# Mutating a nanobody against a GYD family protein

Target, a GYD family protein: MPHYISLIRYTQQGAANIKESPKRLDAAKKAAKAAKGKVHSWFLTMGKYDAVIISEFPDDETAARFLLSTGAAGNVSTQTLKAFTEDEFRKIAGSL

Starting nanobody (VHH): EVQLVESGGGLVQAGGSLRLSCAASGFTLSKFITYWYRQAPGKEREWVAAIGTNNQQMYADSVKGRFTISRDNSKNTVYLQMNSLKPEDTAVYYCNVNNFFFSPSAIDYWGQGTQVTVSS

This is the structural model for those sequences.
Amino acid sequence: MPHYISLIRYTQQGAANIKESPKRLDAAKKAAKAAKGKVHSWFLTMGKYDAVIISEFPDDETAARFLLSTGAAGNVSTQTLKAFTEDEFRKIAGSL
Amino acid sequence: EVQLVESGGGLVQAGGSLRLSCAASGFTLSKFITYWYRQAPGKEREWVAAIGTNNQQMYADSVKGRFTISRDNSKNTVYLQMNSLKPEDTAVYYCNVNNFFFSPSAIDYWGQGTQVTVSS
């Protein structure tokens, strides 16, 4: 199942409402599971980005619908990378 | 009345470019996630690109680096700039607006589609 890494910055609205962020994350985890996906990891970060999410979804369309929706309320902005595991990378490199 | 109208399709040689438009009436596009899909003859409709309410973009692997989705709020229109077109890009292209993933409201608006044909 494809992996995705999402780089997150809180908007001014999201930072002002930071106390609600854990509830939004819990809701997002439930919704990801309902979409046959999974939020593997969530990290609060220091630096250019405020958080990083590592997730799995069945396909790119499901990931787009879910991950773009996380920004729709205006609390965060996201940039998402499609990611490959080390095992997947080894298979790609071995087929070259 | 809610309406989405695609335009800008046509016949183009491989390596060429087209810009598709999806104009909305009856609602404000920038409040929703807008998607582009395509459907080739005899195939299932596949997702191509999406643009979020905060202008975040996501692309299918098959078009990444060649296609660019954008939005012009003053014209209530979303665009798909398609560069380096290949015969495999031949399809009817549809725009779609639906609810946010977490919203309980059922909204799922589709345009009529615009034909893109890429000759080899």

The target site lay mainly along a helix running from Asp60 to Ala72 and a strand running from Val76 to Thr80, a surface mixing charged, polar and hydrophobic side chains. Residues are numbered sequentially along each chain, without an antibody numbering scheme. All structures and binding outcomes here were computed predictions, and none was measured. The starting nanobody, which could not be placed reliably on the target, served as the first lead.

## Q56E, F100G and F101Y

Against the current lead, the candidate with Q56E, F100G and F101Y likely lost on predicted binding. It added a negative charge to CDR2, removed one CDR3 ring and gave the next a hydroxyl. Neither design had a dependable placement, so contacts could not explain the loss.

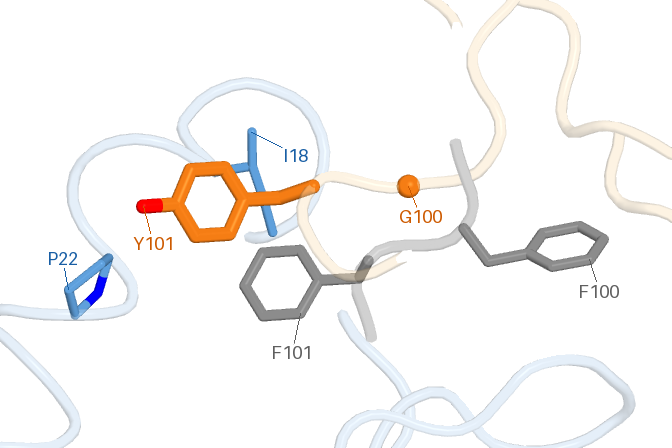
F101Y and F100G near target Ile18 and Pro22, with the old binder overlaid on the new pose, old side chains gray, new ones orange and target residues blue. Dashes in these pictures mark polar contacts in a single prediction; the description keeps to bonds found in a majority of the models.

## I33Y, Q56L and N98Y

What I33Y, Q56L and N98Y produced was weaker predicted binding. Bulky tyrosines entered CDR1 and CDR3, while a CDR2 amide became hydrophobic. How the nanobody sat on the target remained uncertain, and the mutations were dropped.

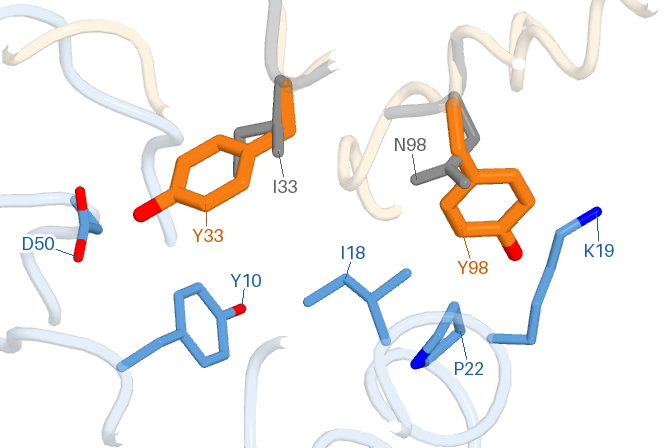
I33Y and N98Y near target Tyr10, Ile18, Lys19 and Asp50, with the old binder overlaid on the new pose.

## Y35S and Q56N

When the binder took on Y35S and Q56N, the computed result was a loss of binding. CDR1 gave up an aromatic ring, and the CDR2 amide shortened by one carbon. No trustworthy interface emerged to show which mattered.

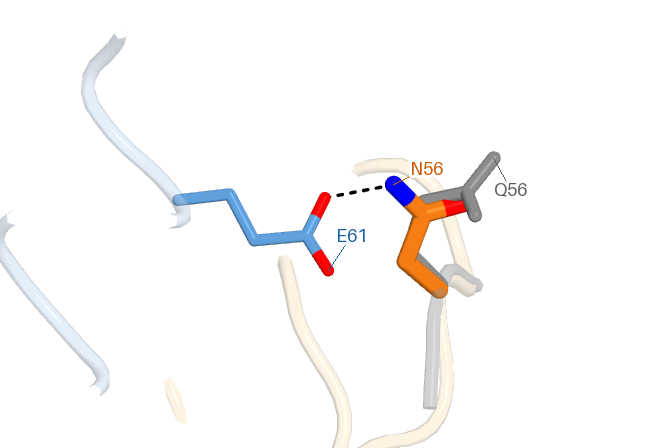
Q56N near target Glu61, with the old binder overlaid on the new pose.

## T53W and Q56M

The binding prediction for T53W and Q56M was a loss. Both replaced polar CDR2 side chains with more hydrophobic ones. Such groups generally help when they find a surface to bury against, but this candidate settled into no clear position.

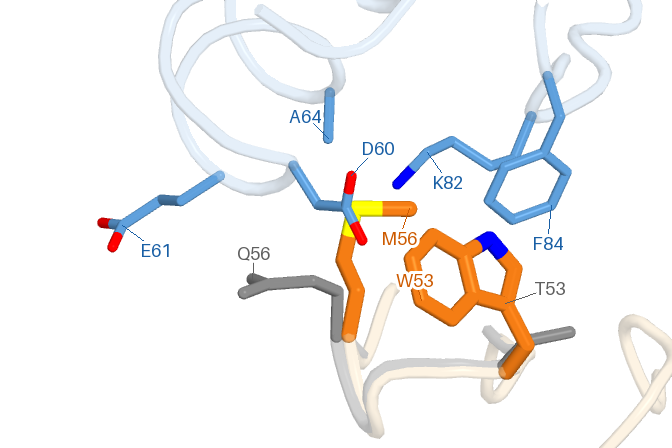
T53W and Q56M near target Asp60, Glu61, Lys82 and Phe84, with the old binder overlaid on the new pose.

## I33M, Y35E and N96W

Carrying I33M, Y35E and N96W, the binder was predicted to bind worse than the current lead. CDR1 received a flexible methionine and an acid, and CDR3 a large indole ring. Placement was again unresolved, and the starting sequence remained the lead.

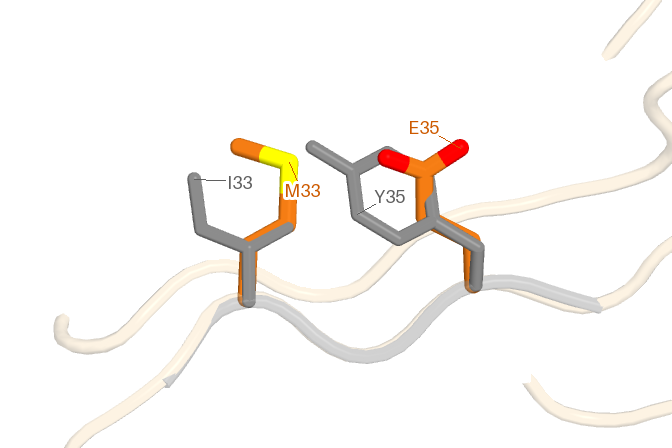
I33M and Y35E, with the old binder overlaid on the new pose and no target residue close enough to draw.

## Q56E

Against the current lead, Q56E alone likely won on predicted binding, and it was kept. The nanobody now had a defined position. Its Glu56, in CDR2, rested against target Leu68 and Thr78 and hydrogen-bonded to Thr78, Thr80 and the Thr80 backbone.

A carboxylate is a strong hydrogen-bond acceptor, which plausibly suited the strand's hydroxyls and backbone better than glutamine's neutral amide. The first candidate had also contained Q56E, suggesting that its CDR3 mutations had masked the benefit.

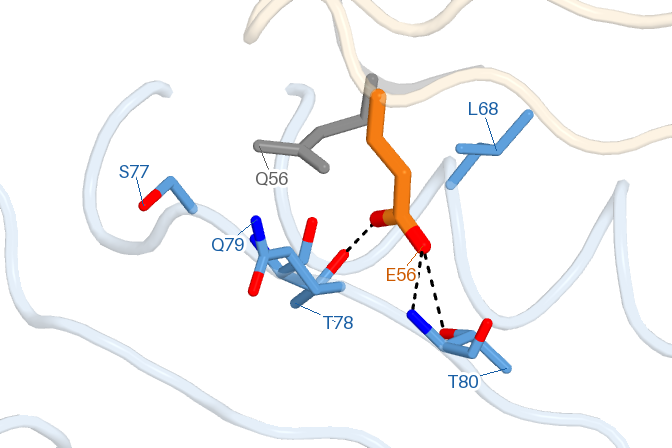
Q56E beside target Leu68, Ser77, Thr78, Gln79 and Thr80.

## N98D and F101L

N98D and F101L together produced much weaker predicted binding. In the current lead's CDR3, Asn98 hydrogen-bonded to target Arg65, while Phe101 lay against target Ala35, Arg65 and Phe66. Although an aspartate could in principle pair with that arginine, the candidate lost its reliable placement. Neither mutation could be blamed separately.

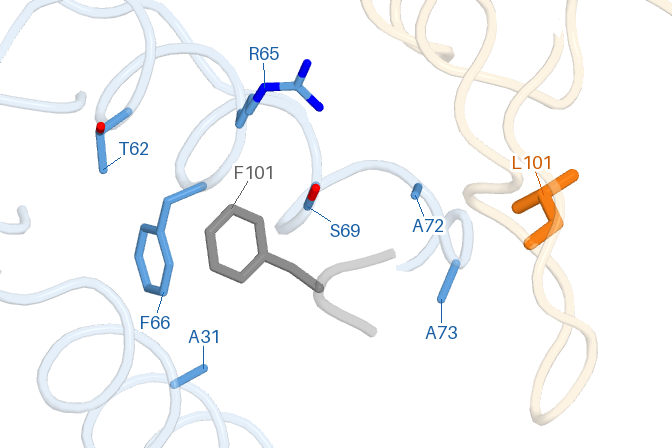
F101L overlaid on the earlier design's pose, near target Arg65, Phe66 and Ser69.

## N98D and F100G

When the binder took on N98D and F100G, the result was a large loss of modelled binding. Binder Phe100 had made no lasting target contact, whereas Asn98 had bonded to target Arg65. The candidate's position became uncertain, leaving no new contacts to interpret, and it was set aside.

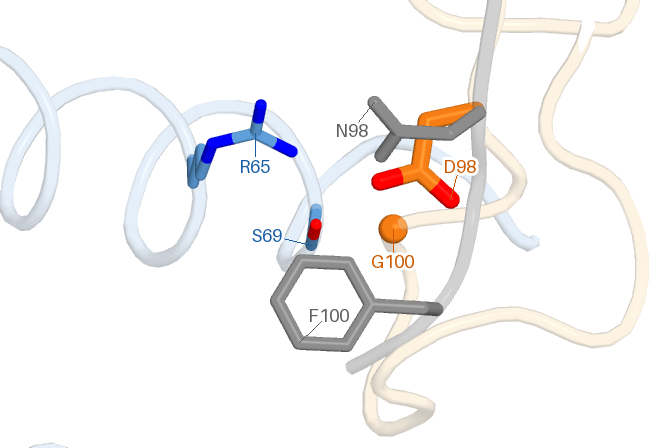
F100G and N98D overlaid on the earlier design's pose, near target Arg65 and Ser69.

## N54D and A106K

The computed binding call for N54D and A106K was a gain, and both were carried forward. In CDR2, Asn54 had only grazed target Gly71, Val76, Ser77 and Thr78. Asp54 sat against Ser77 and hydrogen-bonded to the Thr78 backbone.

Binder position 106, in CDR3, had no consistent contact before or after. A firmer hold on the strand was therefore the more visible explanation, though neither mutation was tested alone.

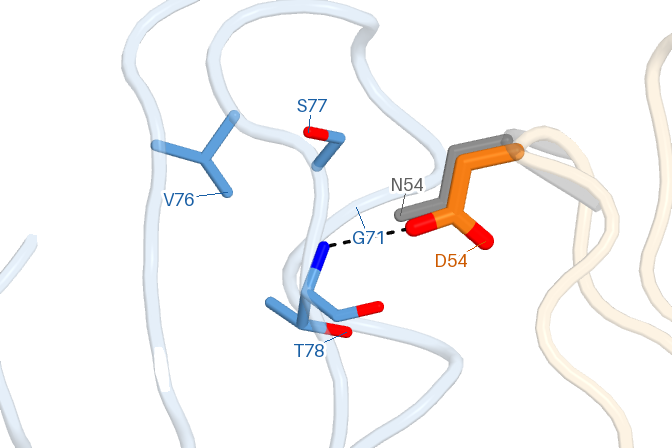
N54D beside target Gly71, Val76, Ser77 and Thr78.

## Q57R

Carrying Q57R, the binder was expected to bind much like the current lead. Neither glutamine nor arginine at this CDR2 position engaged the target steadily, so the added charge apparently found no partner. The mutation was not kept.

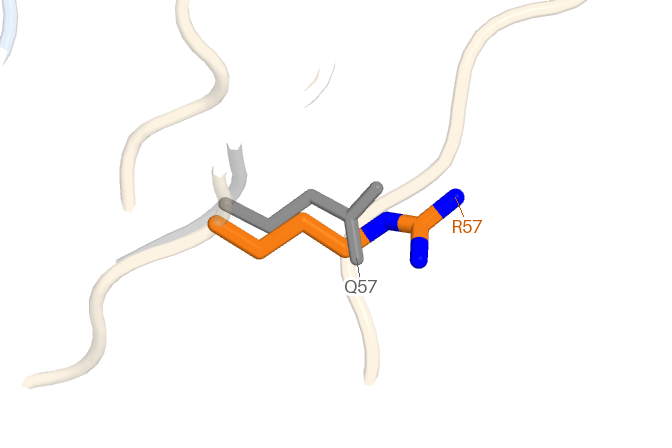
Q57R, with no target residue close enough to draw.

## Y35G, N96Q and F100Y

Against the current lead, Y35G, N96Q and F100Y likely lost heavily on predicted binding. All three positions bordered target Arg65: binder Tyr35 and, by now, Phe100 leaned on it, while Asn96 brushed it. The candidate could not be positioned with confidence. Removing the Tyr35 ring may have left the arginine poorly supported, but the two enlarged CDR3 side chains could also have contributed.

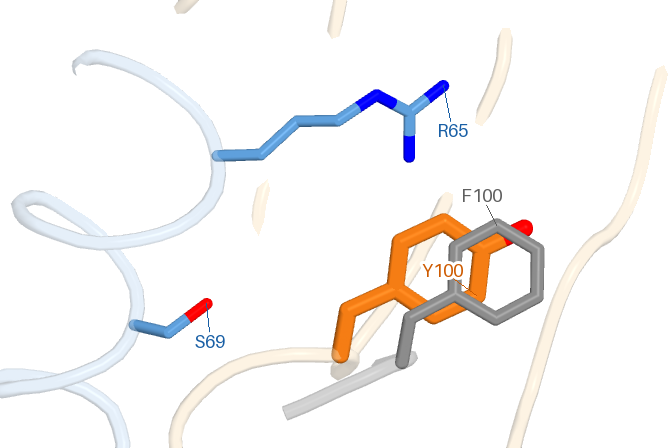
F100Y overlaid on the earlier design's pose, near target Arg65 and Ser69.

## N98D, F100G and S105D

What N98D, F100G and S105D produced was tighter predicted binding, and this candidate became the lead. Binder Asp98 formed a salt bridge with target Arg65 where asparagine had made a hydrogen bond. Gly100 gave up the ring's contact with that arginine and only skimmed target Ser69, while position 105 remained without a steady partner. Elsewhere, binder Tyr37 came against Arg65 and binder Asn96 hydrogen-bonded to it, though Phe101 lost target Ala35.

Charge pairing plausibly helped, yet N98D with F100G had fared badly earlier. Their effect apparently depended on S105D, on the intervening N54D and A106K, or on some combination.

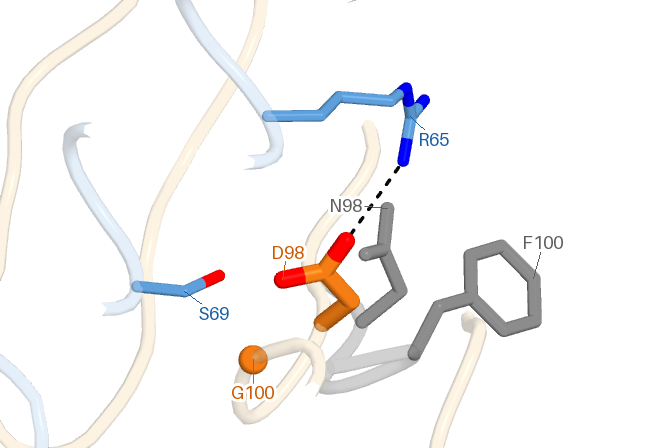
N98D and F100G beside target Arg65 and Ser69.

## F101L and D108S

Once the binder took on F101L and D108S, the result was improved predicted binding, and both CDR3 mutations were retained. Leu101 preserved phenylalanine's contacts with target Arg65, Phe66 and Ser69, including a hydrogen bond from its own backbone to Ser69. Binder position 108 shed a charge but had no stable contact in either form.

Packing was lost between binder Tyr37 and target Arg65, and between binder Phe102 and target Ala28. The contacts did not explain the gain.

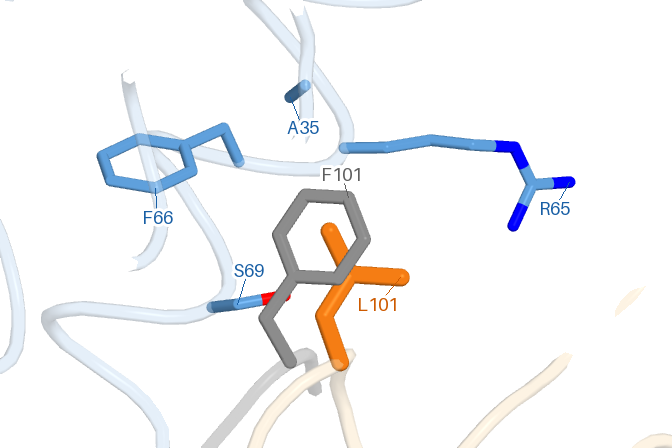
F101L beside target Ala35, Arg65, Phe66 and Ser69.

## I51T and D98Y

The binding prediction for I51T and D98Y was a large loss, with no credible placement. Ile51 in CDR2 had made only glancing contact with target Leu68, whereas binder Asp98 had supplied the salt bridge to target Arg65. Replacing that acid with a bulky neutral ring seemed the likelier cause, although threonine could also have disturbed CDR2.

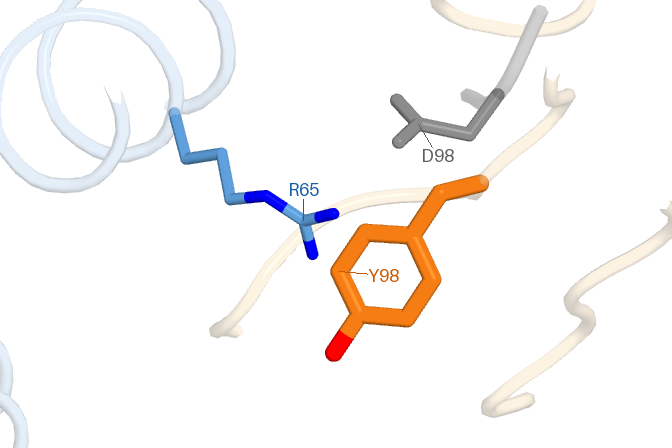
D98Y beside target Arg65.

## F102I

Carrying F102I alone, the binder was predicted to bind far worse than the current lead. Phe102 in CDR3 had nestled against target Ala31, Phe66, Ser69 and Thr70, and without it the complex was no longer well defined. Isoleucine is also hydrophobic, so this patch probably needed the reach and flat face of the ring.

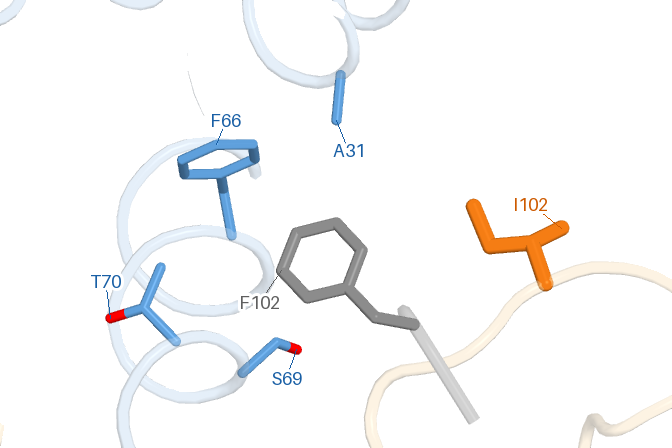
F102I overlaid on the earlier design's pose, near target Ala31, Phe66, Ser69 and Thr70.

## G52S

Against the current lead, G52S likely lost on modelled binding. In CDR2, serine pressed on target Leu68, which glycine had scarcely reached, and binder Tyr37 regained contact with target Arg65. However, binder Thr53 came away from target Ala72. Even a small side chain may have nudged the loop out of its preferred fit.

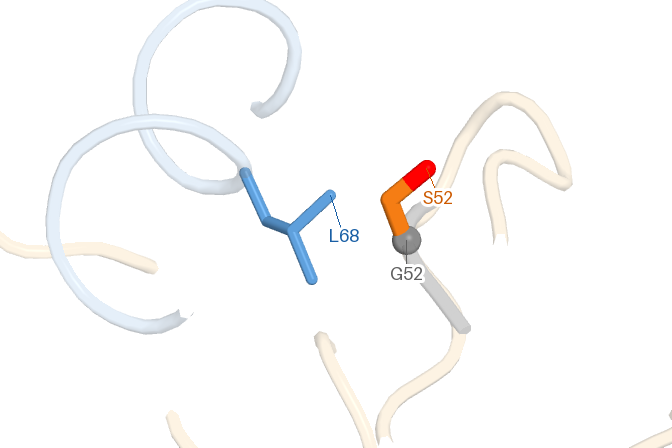
G52S beside target Leu68.

## D54S and M58V

What D54S and M58V produced was far weaker computed binding. In CDR2, Ser54 lost the hydrogen bond to the target's Thr78 backbone and merely brushed Gly71 and Ser77. Binder Met58 had lain across target Ala64, Leu68 and Thr80, but the shorter valine only grazed the first two. Binder Asn96 also lost its bond to target Arg65. Both mutations removed contacts, so either or both could have been responsible.

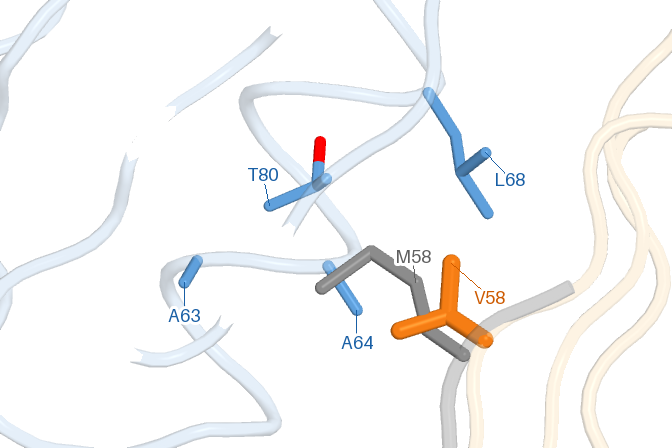
M58V beside target Ala63, Ala64, Leu68 and Thr80.

## L29I and E56D

When the binder took on L29I and E56D, predicted binding improved, and the candidate became the lead. Position 29 in CDR1 had no persistent target contact with either residue. Asp56 kept glutamate's contacts with target Leu68, Thr78, Gln79 and Thr80, including the hydrogen bonds, while binder Met58 newly reached target Tyr4 and Leu67. The shorter acid may have drawn CDR2 closer, although an indirect effect of L29I could not be excluded.

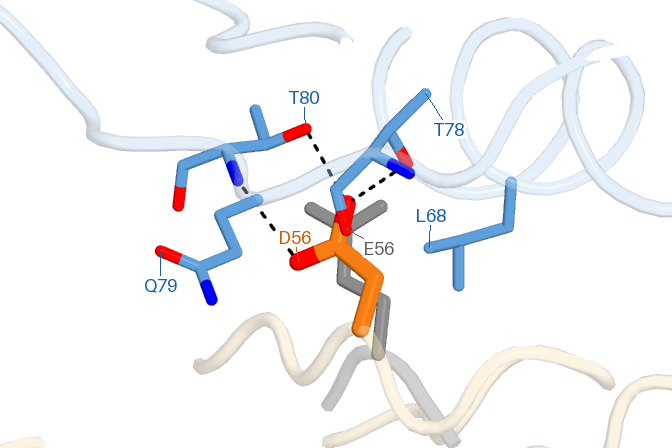
E56D beside target Leu68, Thr78, Gln79 and Thr80.

## D56H and N99I

The computed binding call for D56H and N99I was a large loss. Binder Asp56 had hydrogen-bonded to target Thr78 and Thr80, whereas Asn99 in CDR3 had only lightly met target Ala72. The candidate had no dependable placement and was discarded. A bulkier, mostly neutral histidine probably could not replace the carboxylate, though its effect was not isolated.

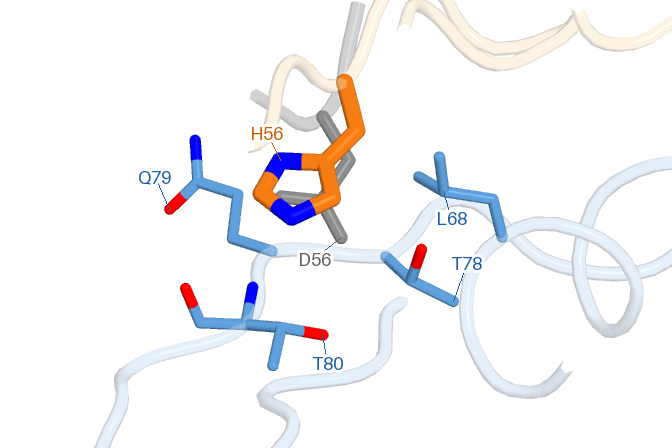
D56H beside target Leu68, Thr78, Gln79 and Thr80.

## The final design and what the target wants

The best design was the lead left after L29I and E56D: EVQLVESGGGLVQAGGSLRLSCAASGFTISKFITYWYRQAPGKEREWVAAIGTDNDQMYADSVKGRFTISRDNSKNTVYLQMNSLKPEDTAVYYCNVDNGLFSPDKISYWGQGTQVTVSS

It carried L29I, N54D, Q56D, N98D, F100G, F101L, S105D, A106K and D108S. Its interface was modelled with confidence, and its predicted binding was far better than at the start.

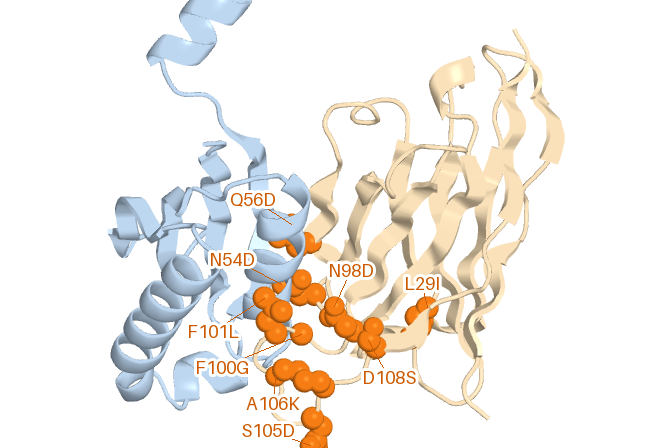
The final complex, with the target pale blue, the binder pale orange and side chains that differ from the start as orange spheres.

Along the target strand, the predictions favored compact hydrogen-bond acceptors: binder Asp54 facing the Thr78 backbone, and Asp56 facing Thr78 and Thr80. An acid at 56 had the clearest support, since Q56E helped by itself.

Along the helix, they favored hydrophobic side chains with enough reach. Binder Met58 spanned target Tyr4, Ala64, Leu67 and Leu68, while binder Leu101 and the aromatic Phe102 covered target Phe66 and Ser69. Binder Ile33 and framework Trp47 added packing. Target Arg65 was best met by binder Asp98, supported by Tyr35, Tyr37 and Asn96, although candidates with that acid fared well only in some sequence backgrounds.

The predictions argued against replacing the ring at binder position 102 with isoleucine, or Gly52 with serine. Less directly, combined mutations warned against shrinking Tyr35 or Met58 and against giving up the established acids at 54, 56 and 98.